# Substitutions in a nanobody against a putative serine hydrolase

Target, a putative serine hydrolase from the FCB group: MQRITLPRTTQAASARPAPSASAAAGTSPTMVFLHESLGCIETWREFPAFLAEAAGLDAIVYDRLGYGLSAPMPDTPRGLDYLHIEAERLFRLLDILGIGEVVLFGHSDGGSIALLAAAMQPQRVRAVITEGAHVFVEEETLEGVRIAQALMAKTDLPVRLARYHGDKVARLTAAWIDTWLSPGFRDWNIETSLRAARCPALIIQGEADEYGTPAQVEAIVKGWGGTAEALLLPGARHTPHREATKAVMAATTAFLATALA

Starting nanobody, numbered sequentially along the chain: QVKLQQSGGGLVQPGGSLRLSCAASESLFSFYFIGWYRQAPGNQRELVATITRTGRTYYADSVKGRFTISRDNAKNTVYLQMNNLEPGDTAVYYCNLEESVGSIILDSYWGQGTQVTVSS

Backbone model:
């Protein structure tokens, strides 16, 4: 598994995947992990390594621009297209690394990026797995973000985030909160973009997810251009890979065995 | 910082009912994800019921239709109403209050546990 941090120009700065000497390496997809709105490489813990091993795939995890040990975000405010821009950055990274085909595992807005990436370059994405992905804004989404905003003010959340992000916490948290709570973002919707996707998808959501209802899953499955299956996990919230690790691993490995066959 | 006081429980015959309560001293109660867990001798702790910040509920299959979770944010209290109790419901029951943002766990608090015994 390769751990990658980004300079401001979106170049791989930490590591490159080693080229395989076998013919199968040129035909095997690389698994790519896309972290959530407050996440980074470290917040995944051991999950990417465990899943990549179980699936028998090479994997990369990376800190998106503005997160973890990657360069800070630009000063420009986020727009309605910021998740498309993140998907473009992913493809630029893959080009620099010489990676052809991928399997995407995305969490939260990293899940939304995975969905968009599969629609934008369907020839490149062999399968998508998402956890708690969004395709539109709901009242549950807004309430979850408002609670996170309150916790930033009332708890040691900023200090805990600084352990992962250093001095970038204020900018990355403001970018998330201000964008998703803005009136202009209220109408953000990527459902129609999903029709261009061709690969199989596994759409995972906790039944107790505080940022979205099963309406997200229903919309993704109905709008997906390829085959899509839903997994609603009883008792899980917004981070199923932590909250229901065995179920997520079992479902994902079974899904990939079929999707990559 | 958060103090949890569990109450209820005890010995009951099959078919009986009990109500468990878990009261918190914290004004941020409405921000917590709340769950009831149980642990029988020789078993791992299992999730019984959860209720979200917005009032959506989940129940384990073994208790659906018999148990009801509820929360009263004005009283900082969560309840588990247990009806039609069976000997298999015998366990120590724990309430859990947890707050997390994405992958970051801020606080997690466990009650002291209360014994529920359903006589055979």
């Amino acid at each position: 598994m390769q751990r990658i941090t980004l300079p401001r120009t979106t170049q791989a700065a930490s590591a490159r995947p080693a080229p395989s000497a076998s013919a199968a390496a040129g035909t095997s997809p690389t698994m790519v992990f896309l972290h959530e709105s407050l996440g980074c490489i470290e917040t995944w813990r051991e999950f990417p390594a465990f899943l990549a091993e179980a699936a028998g795939l090479d994997a990369i995890v990376y800190d998106r621009l503005g997160y973890g040990l990657s360069a800070p975000m630009p000063d420009t405010p986020r727009g309605l297209d910021y998740l498309h821009i993140e998907a473009e950055r992913l493809f630029r990274l893959l080009d620099i690394l010489g990676i052809g085909e991928v399997v995407l595992f995305g969490h939260s807005d990293g899940g939304s990026i995975a969905l968009l990436a599969a629609a934008m370059q369907p020839q490149r994405v062999r399968a998508v797995i998402t956890e708690g992905a969004h395709v539109f804004v709901e009242e549950e989404t807004l309430e979850g973000v408002r609670i996170a905003q309150a916790l930033m003010a009332k708890t040691d959340l900023p200090v805990r985030l600084a352990r992962y992000h250093g001095d970038k916490v204020a900018r990355l948290t403001a970018a998330w909160i201000d964008t998703w709570l803005s009136p202009g973002f209220r109408d953000w919707n990527i459902e129609t973009s999903l029709r261009a996707a061709r690969c199989p998808a596994l759409i995972i959501q906790g039944e107790a997810d505080e940022y979205g209802t099963p309406a997200q899953v229903e919309a993704i499955v109905k709008g997906w251009g390829g085959t899509a299956e839903a997994l609603l996990l009883p008792g899980a919230r917004h981070t199923p890979h932590r909250e229901a690790t065995k179920a997520v691993m079992a479902a994902t490995t079974a899904f990939l065995a079929t999707a990559l066959a | 910082q958060v103090k949890l006081q569990q109450s209820g429980g005890g010995l009951v015959q099959p078919g009986g009912s009990l109500r468990l309560s878990c009261a918190a001293s914290e004004s941020l109660f409405s921000f917590y994800f709340i769950g009831w867990y149980r642990q029988a001798p020789g078993n791992q702790r299992e999730l019984v019921a959860t209720i979200t910040r917005t009032g959506r509920t989940y129940y384990a299959d073994s208790v659906k239709g018999r148990f009801t979770i509820s929360r009263d944010n004005a009283k900082n209290t969560v309840y588990l109403q247990m009806n039609n109790l069976e000997p298999g419901d015998t366990a120590v029951y724990y309430c859990n209050l947890e707050e997390s943002v994405g992958s970051i766990i801020l606080d997690s608090y466990w009650g002291q546990g209360t014994q529920v015994t359903v006589s055979s």

All structures here are computed, and the effect of each substitution is inferred from those predictions rather than measured.

1. What happens when Ile104Arg is introduced into CDR3 of the starting nanobody, our first reference? The substitution is predicted to be strongly deleterious. Ile104 rests against Tyr164 on a target helix, whereas the mutant cannot be placed on the target with any confidence, so its contacts are unknown. A likely explanation is that a long, charged side chain is a poor replacement for a compact hydrophobic one beside an aromatic ring. The reference keeps Ile104.

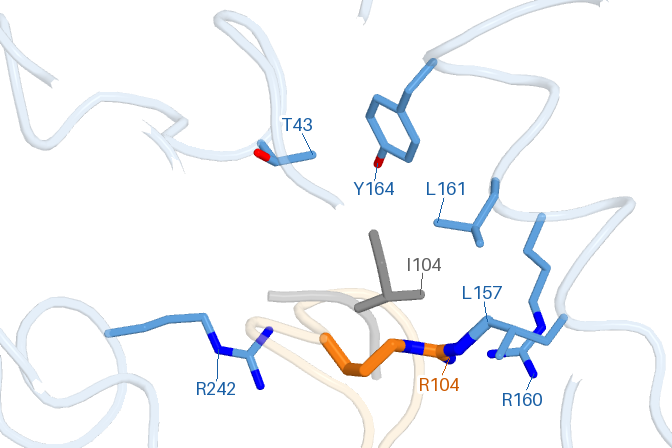
Ile104Arg near target Leu157, Arg160, Leu161 and Tyr164, with the old side chain in gray, the new one in orange and target residues in blue. Dashes in these pictures mark polar contacts in a single prediction; only those that persist from model to model count as bonds in the text.

2. How does the neighboring CDR3 substitution Ser103Leu fare? This mutant ranks worse than the reference. Ser103 hydrogen-bonds to the target's loop residue Glu36 through both its backbone and its hydroxyl. Leucine lies against target Glu36, Thr43, His107 and Thr239 and makes a backbone hydrogen bond to Arg242, but the bonds to Glu36 are gone. Covering a carboxylate while removing its hydrogen-bond partner probably costs more than the added packing returns, and serine stays.

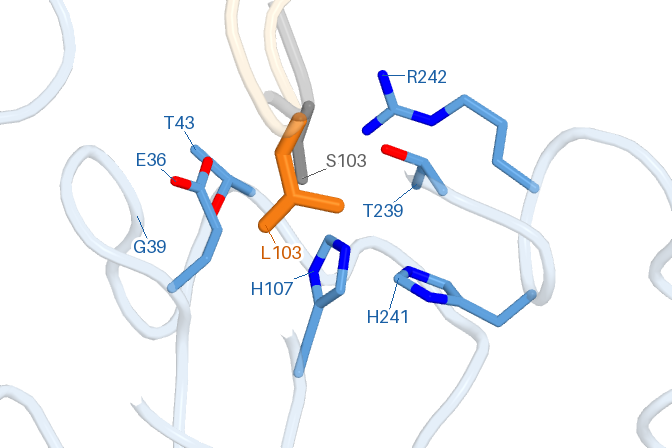
Ser103Leu with target Glu36, Thr43, His107, Thr239 and Arg242.

3. What is the effect of Gly102Met, also in CDR3? The predicted effect is positive. Glycine offers only a backbone hydrogen bond to target Thr239. Methionine keeps that bond and extends a side chain among target Glu36, Leu38, Trp176, Tyr211 and His238. Nearby, the nanobody's Val101 trades target Leu38 for Ala148, and its Ile104 gains contact with Leu157. The flexible, nonpolar methionine appears to fill a partly aromatic pocket that glycine leaves vacant. This mutant becomes the reference.

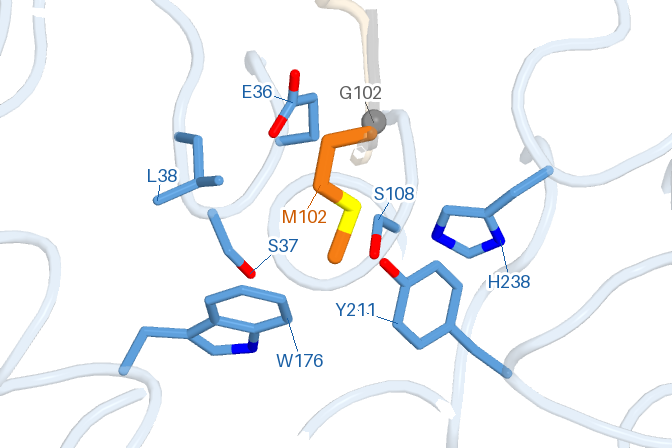
Gly102Met with target Glu36, Leu38, Trp176, Tyr211 and His238.

4. How does Ser100Pro in CDR3 compare with this reference? It ranks worse. Ser100 hydrogen-bonds to Arg237 in a target loop, and proline replaces this with a backbone hydrogen bond to target Tyr211. Some contacts form elsewhere, but the nanobody's Glu98 loses its salt bridge to Arg242, Phe31 leaves Leu151, and Phe33 shifts from Glu210 to Ala208. Losing the hydroxyl may be the main cost, with proline's rigid ring perhaps disturbing the loop as well. The substitution is not carried forward.

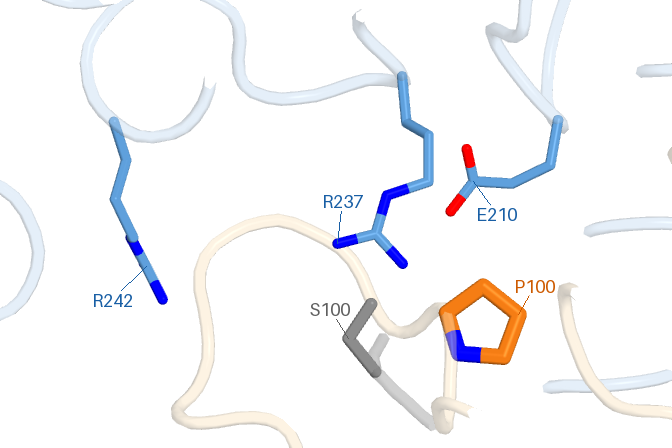
Ser100Pro with target Glu210, Arg237 and Arg242.

5. What does Tyr58Leu do in CDR2? The substitution is predicted to be neutral. Tyrosine lies on the target's loop residues Pro234 and Gly235, while leucine settles against Glu207 and Ala208 in another loop. The nanobody's Arg56 also gains a hydrogen bond to the backbone of Glu207. One patch of packing seems to be exchanged for another of similar value, which suggests that the aromatic ring is not essential. With no clear gain, the reference retains tyrosine.

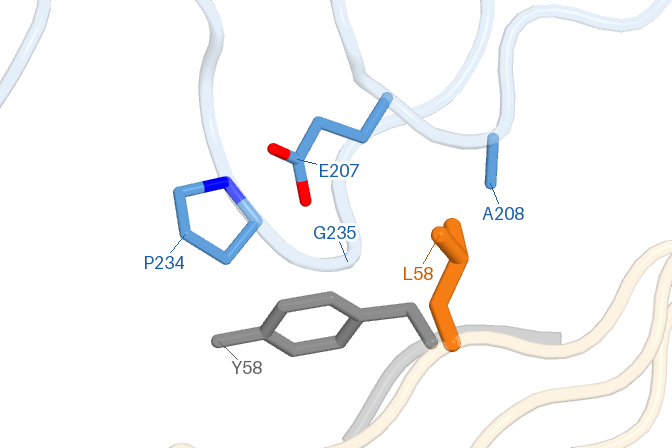
Tyr58Leu with target Glu207, Ala208, Pro234 and Gly235.

6. What follows from Ser100Leu in CDR3? The predicted effect is negative. Serine's hydrogen bond to target Arg237 disappears, and leucine only grazes Glu210, Arg237 and Arg242. As with proline, the salt bridge from the nanobody's Glu98 to Arg242 is lost too. Both replacements put a nonpolar side chain among charged target residues, so a small polar one seems to suit this spot better. Ser100 remains.

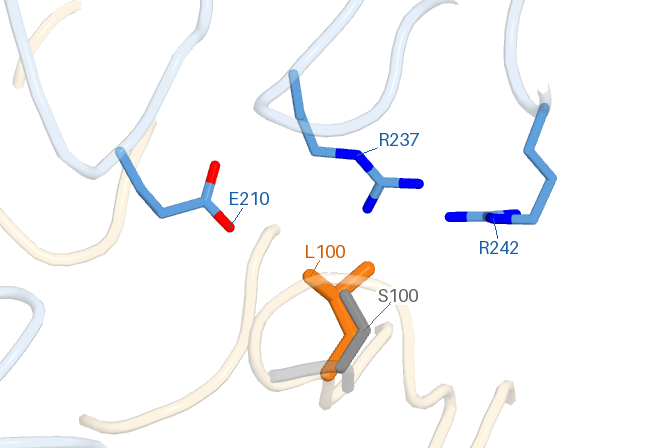
Ser100Leu with target Glu210, Arg237 and Arg242.

7. How does the CDR3 mutant Ser103Thr rank? It comes out about level with the reference. Threonine preserves serine's backbone and side-chain hydrogen bonds to target Glu36 and adds some packing against that residue, while the nanobody's Arg56 picks up a bond to the backbone of Glu207. Taken with the leucine mutant, this suggests that the hydroxyl is what matters at position 103 and that an extra methyl group is merely tolerated. The reference is unchanged.

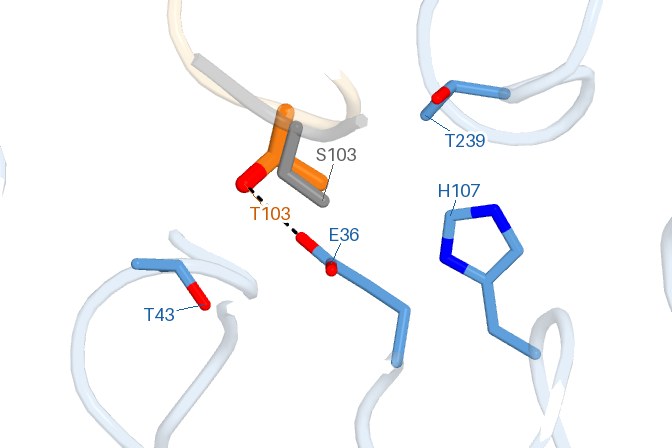
Ser103Thr with target Glu36, Thr43, His107 and Thr239.

8. What is the outcome of Tyr58Arg in CDR2? It is predicted to be deleterious. Arginine gives up tyrosine's contacts with target Pro234 and Gly235 to lie against Glu207 and form a salt bridge with it. Despite a few new contacts elsewhere, the nanobody's Glu98 loses its bridge to Arg242, Phe33 leaves Glu210, and Leu106 no longer packs against Arg160. Leucine also left Pro234 and Gly235, without penalty, so the cost more plausibly comes from the charge or the accompanying shifts. Tyr58 is kept.

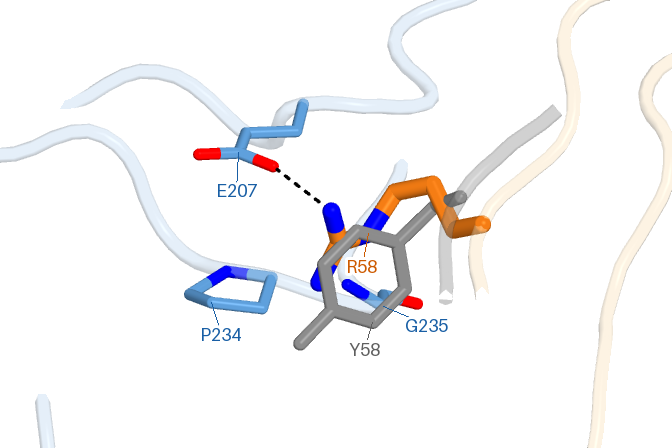
Tyr58Arg with target Glu207, Pro234 and Gly235.

9. What does Phe33Val in CDR1 do to the current reference? The mutant ranks worse. Valine touches the same target loop residues as phenylalanine, Glu210 and Arg237, and the nanobody's Ser103 gains packing against Glu36. The smaller side chain may cover this surface less fully, but the contacts do not account for the decline. Phenylalanine stays in the reference.

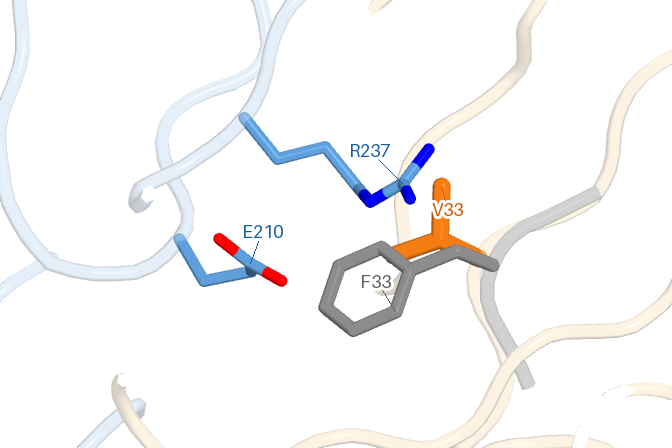
Phe33Val with target Glu210 and Arg237.

10. How does Thr54Tyr in CDR2 affect the design? Its predicted effect is negative. Threonine only brushes Glu143 on a target helix. Tyrosine reaches much further, lying against target Glu143, Ile147 and Glu210 and hydrogen-bonding to the backbones of Gly144 and Glu210. These contacts look favorable and leave the result unexplained, a reminder that a larger footprint need not mean stronger predicted binding. The substitution is dropped.

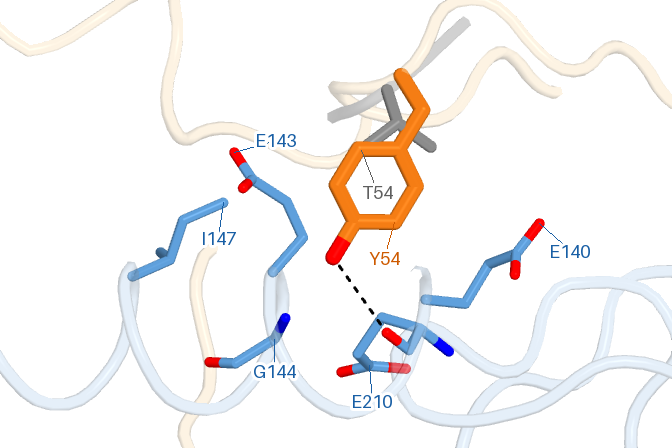
Thr54Tyr with target Glu143, Gly144, Ile147 and Glu210.

11. What happens with Arg53Phe, the adjacent position in CDR2? This is predicted to be strongly beneficial. Arginine packs against target Ile147 and Glu210, and phenylalanine keeps both contacts while spreading onto Glu143 and Gly144. Because glycine has no side chain, it plausibly leaves a flat patch on the helix where a ring can lie beside Ile147. The rest of CDR2 adjusts: Thr52 moves from target Ala208 to Glu210, Thr54 meets Glu140, and Arg56 forms a salt bridge with Glu140. The gain comes even though the nanobody's Glu98 loses its bridge to Arg242 and Val101 leaves Leu151, so that bridge is apparently dispensable. The reference is now Arg53Phe/Gly102Met.

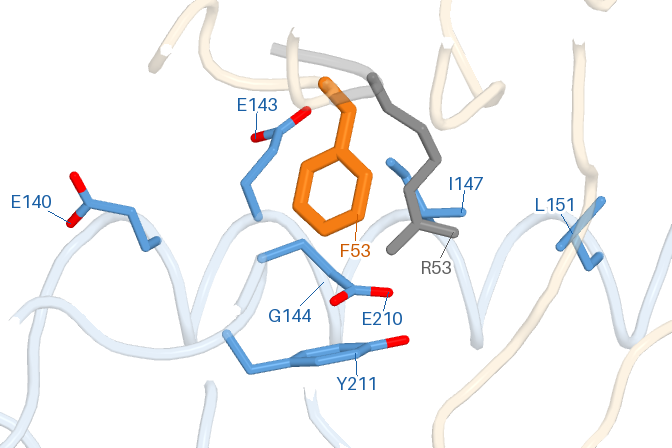
Arg53Phe with target Glu140, Glu143, Gly144, Ile147 and Glu210.

12. How does Leu28Gln in CDR1 compare? It ranks worse than the reference. Leucine makes only glancing contact with target Lys154 and Thr155, at the end of a helix, and glutamine just grazes Lys154. The nanobody's Val101 regains contact with Leu151. Such small differences at the rim do not explain the outcome, although leucine might help to shape CDR1 itself. Leu28 is retained.

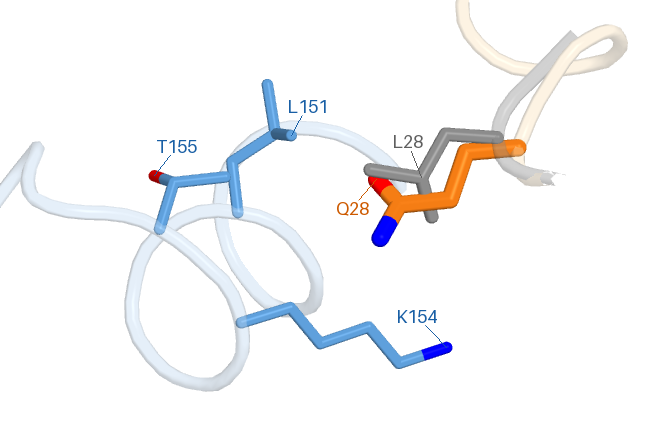
Leu28Gln with target Leu151, Lys154 and Thr155.

13. What does Phe33Val in CDR1 do when the reference carries Phe53? Here it is predicted to be beneficial. Valine again keeps phenylalanine's contacts with target Glu210 and Arg237. The nanobody's Tyr32 now reaches Leu151 as Glu99 leaves it, and Ser103 packs against Glu36. The Arg56 salt bridge to target Glu140 and the Ser100 hydrogen bond to Arg237 are lost, so neither is indispensable. Since Arg53Phe is the only difference from the earlier attempt, the preference at position 33 appears to depend on position 53. Both touch Glu210, and a smaller side chain may leave more room for the new ring, though the contacts do not establish this. Val33 joins the reference.

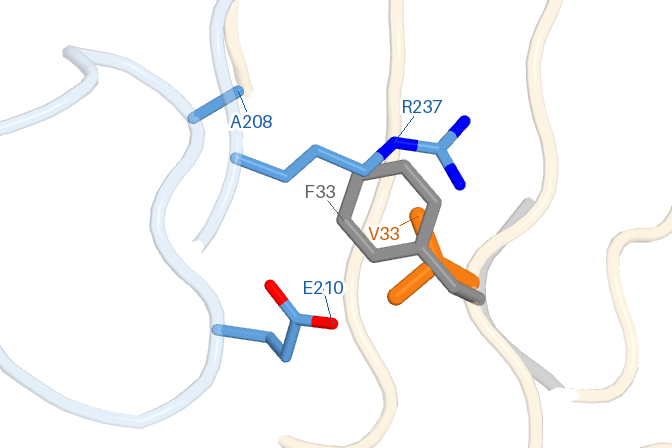
Phe33Val with target Ala208, Glu210 and Arg237.

14. What is the effect of Tyr32Asp in CDR1? The mutant ranks far worse. Tyr32 rests against Leu151 on a target helix, while the aspartate mutant yields no reliable model of the complex. A short, charged side chain is probably ill suited to this hydrophobic surface, and losing the ring may also unsettle CDR1. Tyrosine is kept.

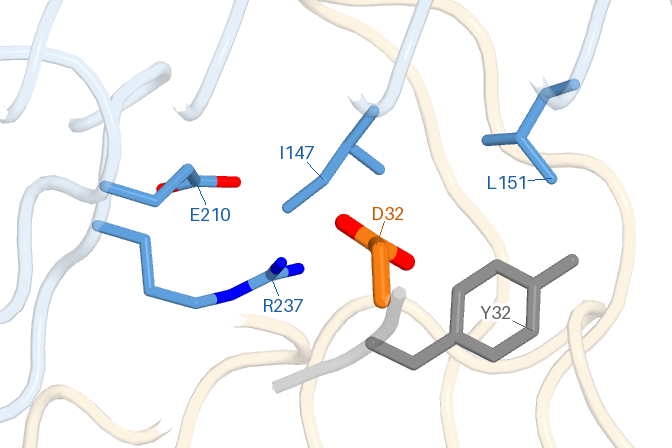
Tyr32Asp with target Ile147, Leu151, Glu210 and Arg237.

The best design overall is Phe33Val/Arg53Phe/Gly102Met, which ranks far better than the starting nanobody and has a confidently predicted interface.

Its sequence is: QVKLQQSGGGLVQPGGSLRLSCAASESLFSFYVIGWYRQAPGNQRELVATITFTGRTYYADSVKGRFTISRDNAKNTVYLQMNNLEPGDTAVYYCNLEESVMSIILDSYWGQGTQVTVSS

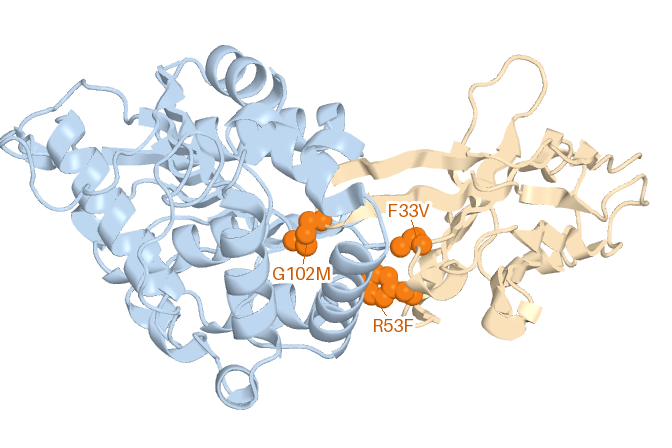
The final complex, with the target in pale blue, the nanobody in pale orange and the side chains that differ from the start as orange spheres.

The predictions favor a binder that covers this target's nonpolar surfaces while supplying partners for selected charged residues. In CDR3, they favor a flexible hydrophobic side chain such as Met102 among target Leu38, Trp176, Tyr211 and His238, a small hydroxyl-bearing residue at 103 for Glu36, and a hydrophobic residue such as Ile104 against Leu161 and Tyr164. In the final model, the nanobody's Val101 and Leu106 add packing around target Leu157, and its Glu98 and Asp107 pair with Arg237 and Arg160, although these positions are not varied here.

In CDR1 and CDR2, the predictions favor an aromatic ring at 53 over target Gly144 and Ile147, with Phe31 and Tyr32 covering Leu151. Valine at 33 is preferred only once Phe53 is present, and position 58 accepts tyrosine or leucine.

The predictions disfavor arginine at 58 or 104, aspartate at 32, leucine at 103, proline or leucine at 100, tyrosine at 54 and glutamine at 28. An added salt bridge or a larger footprint does not by itself improve predicted binding, and a substitution rejected in one background can be worth testing again after a neighbor changes.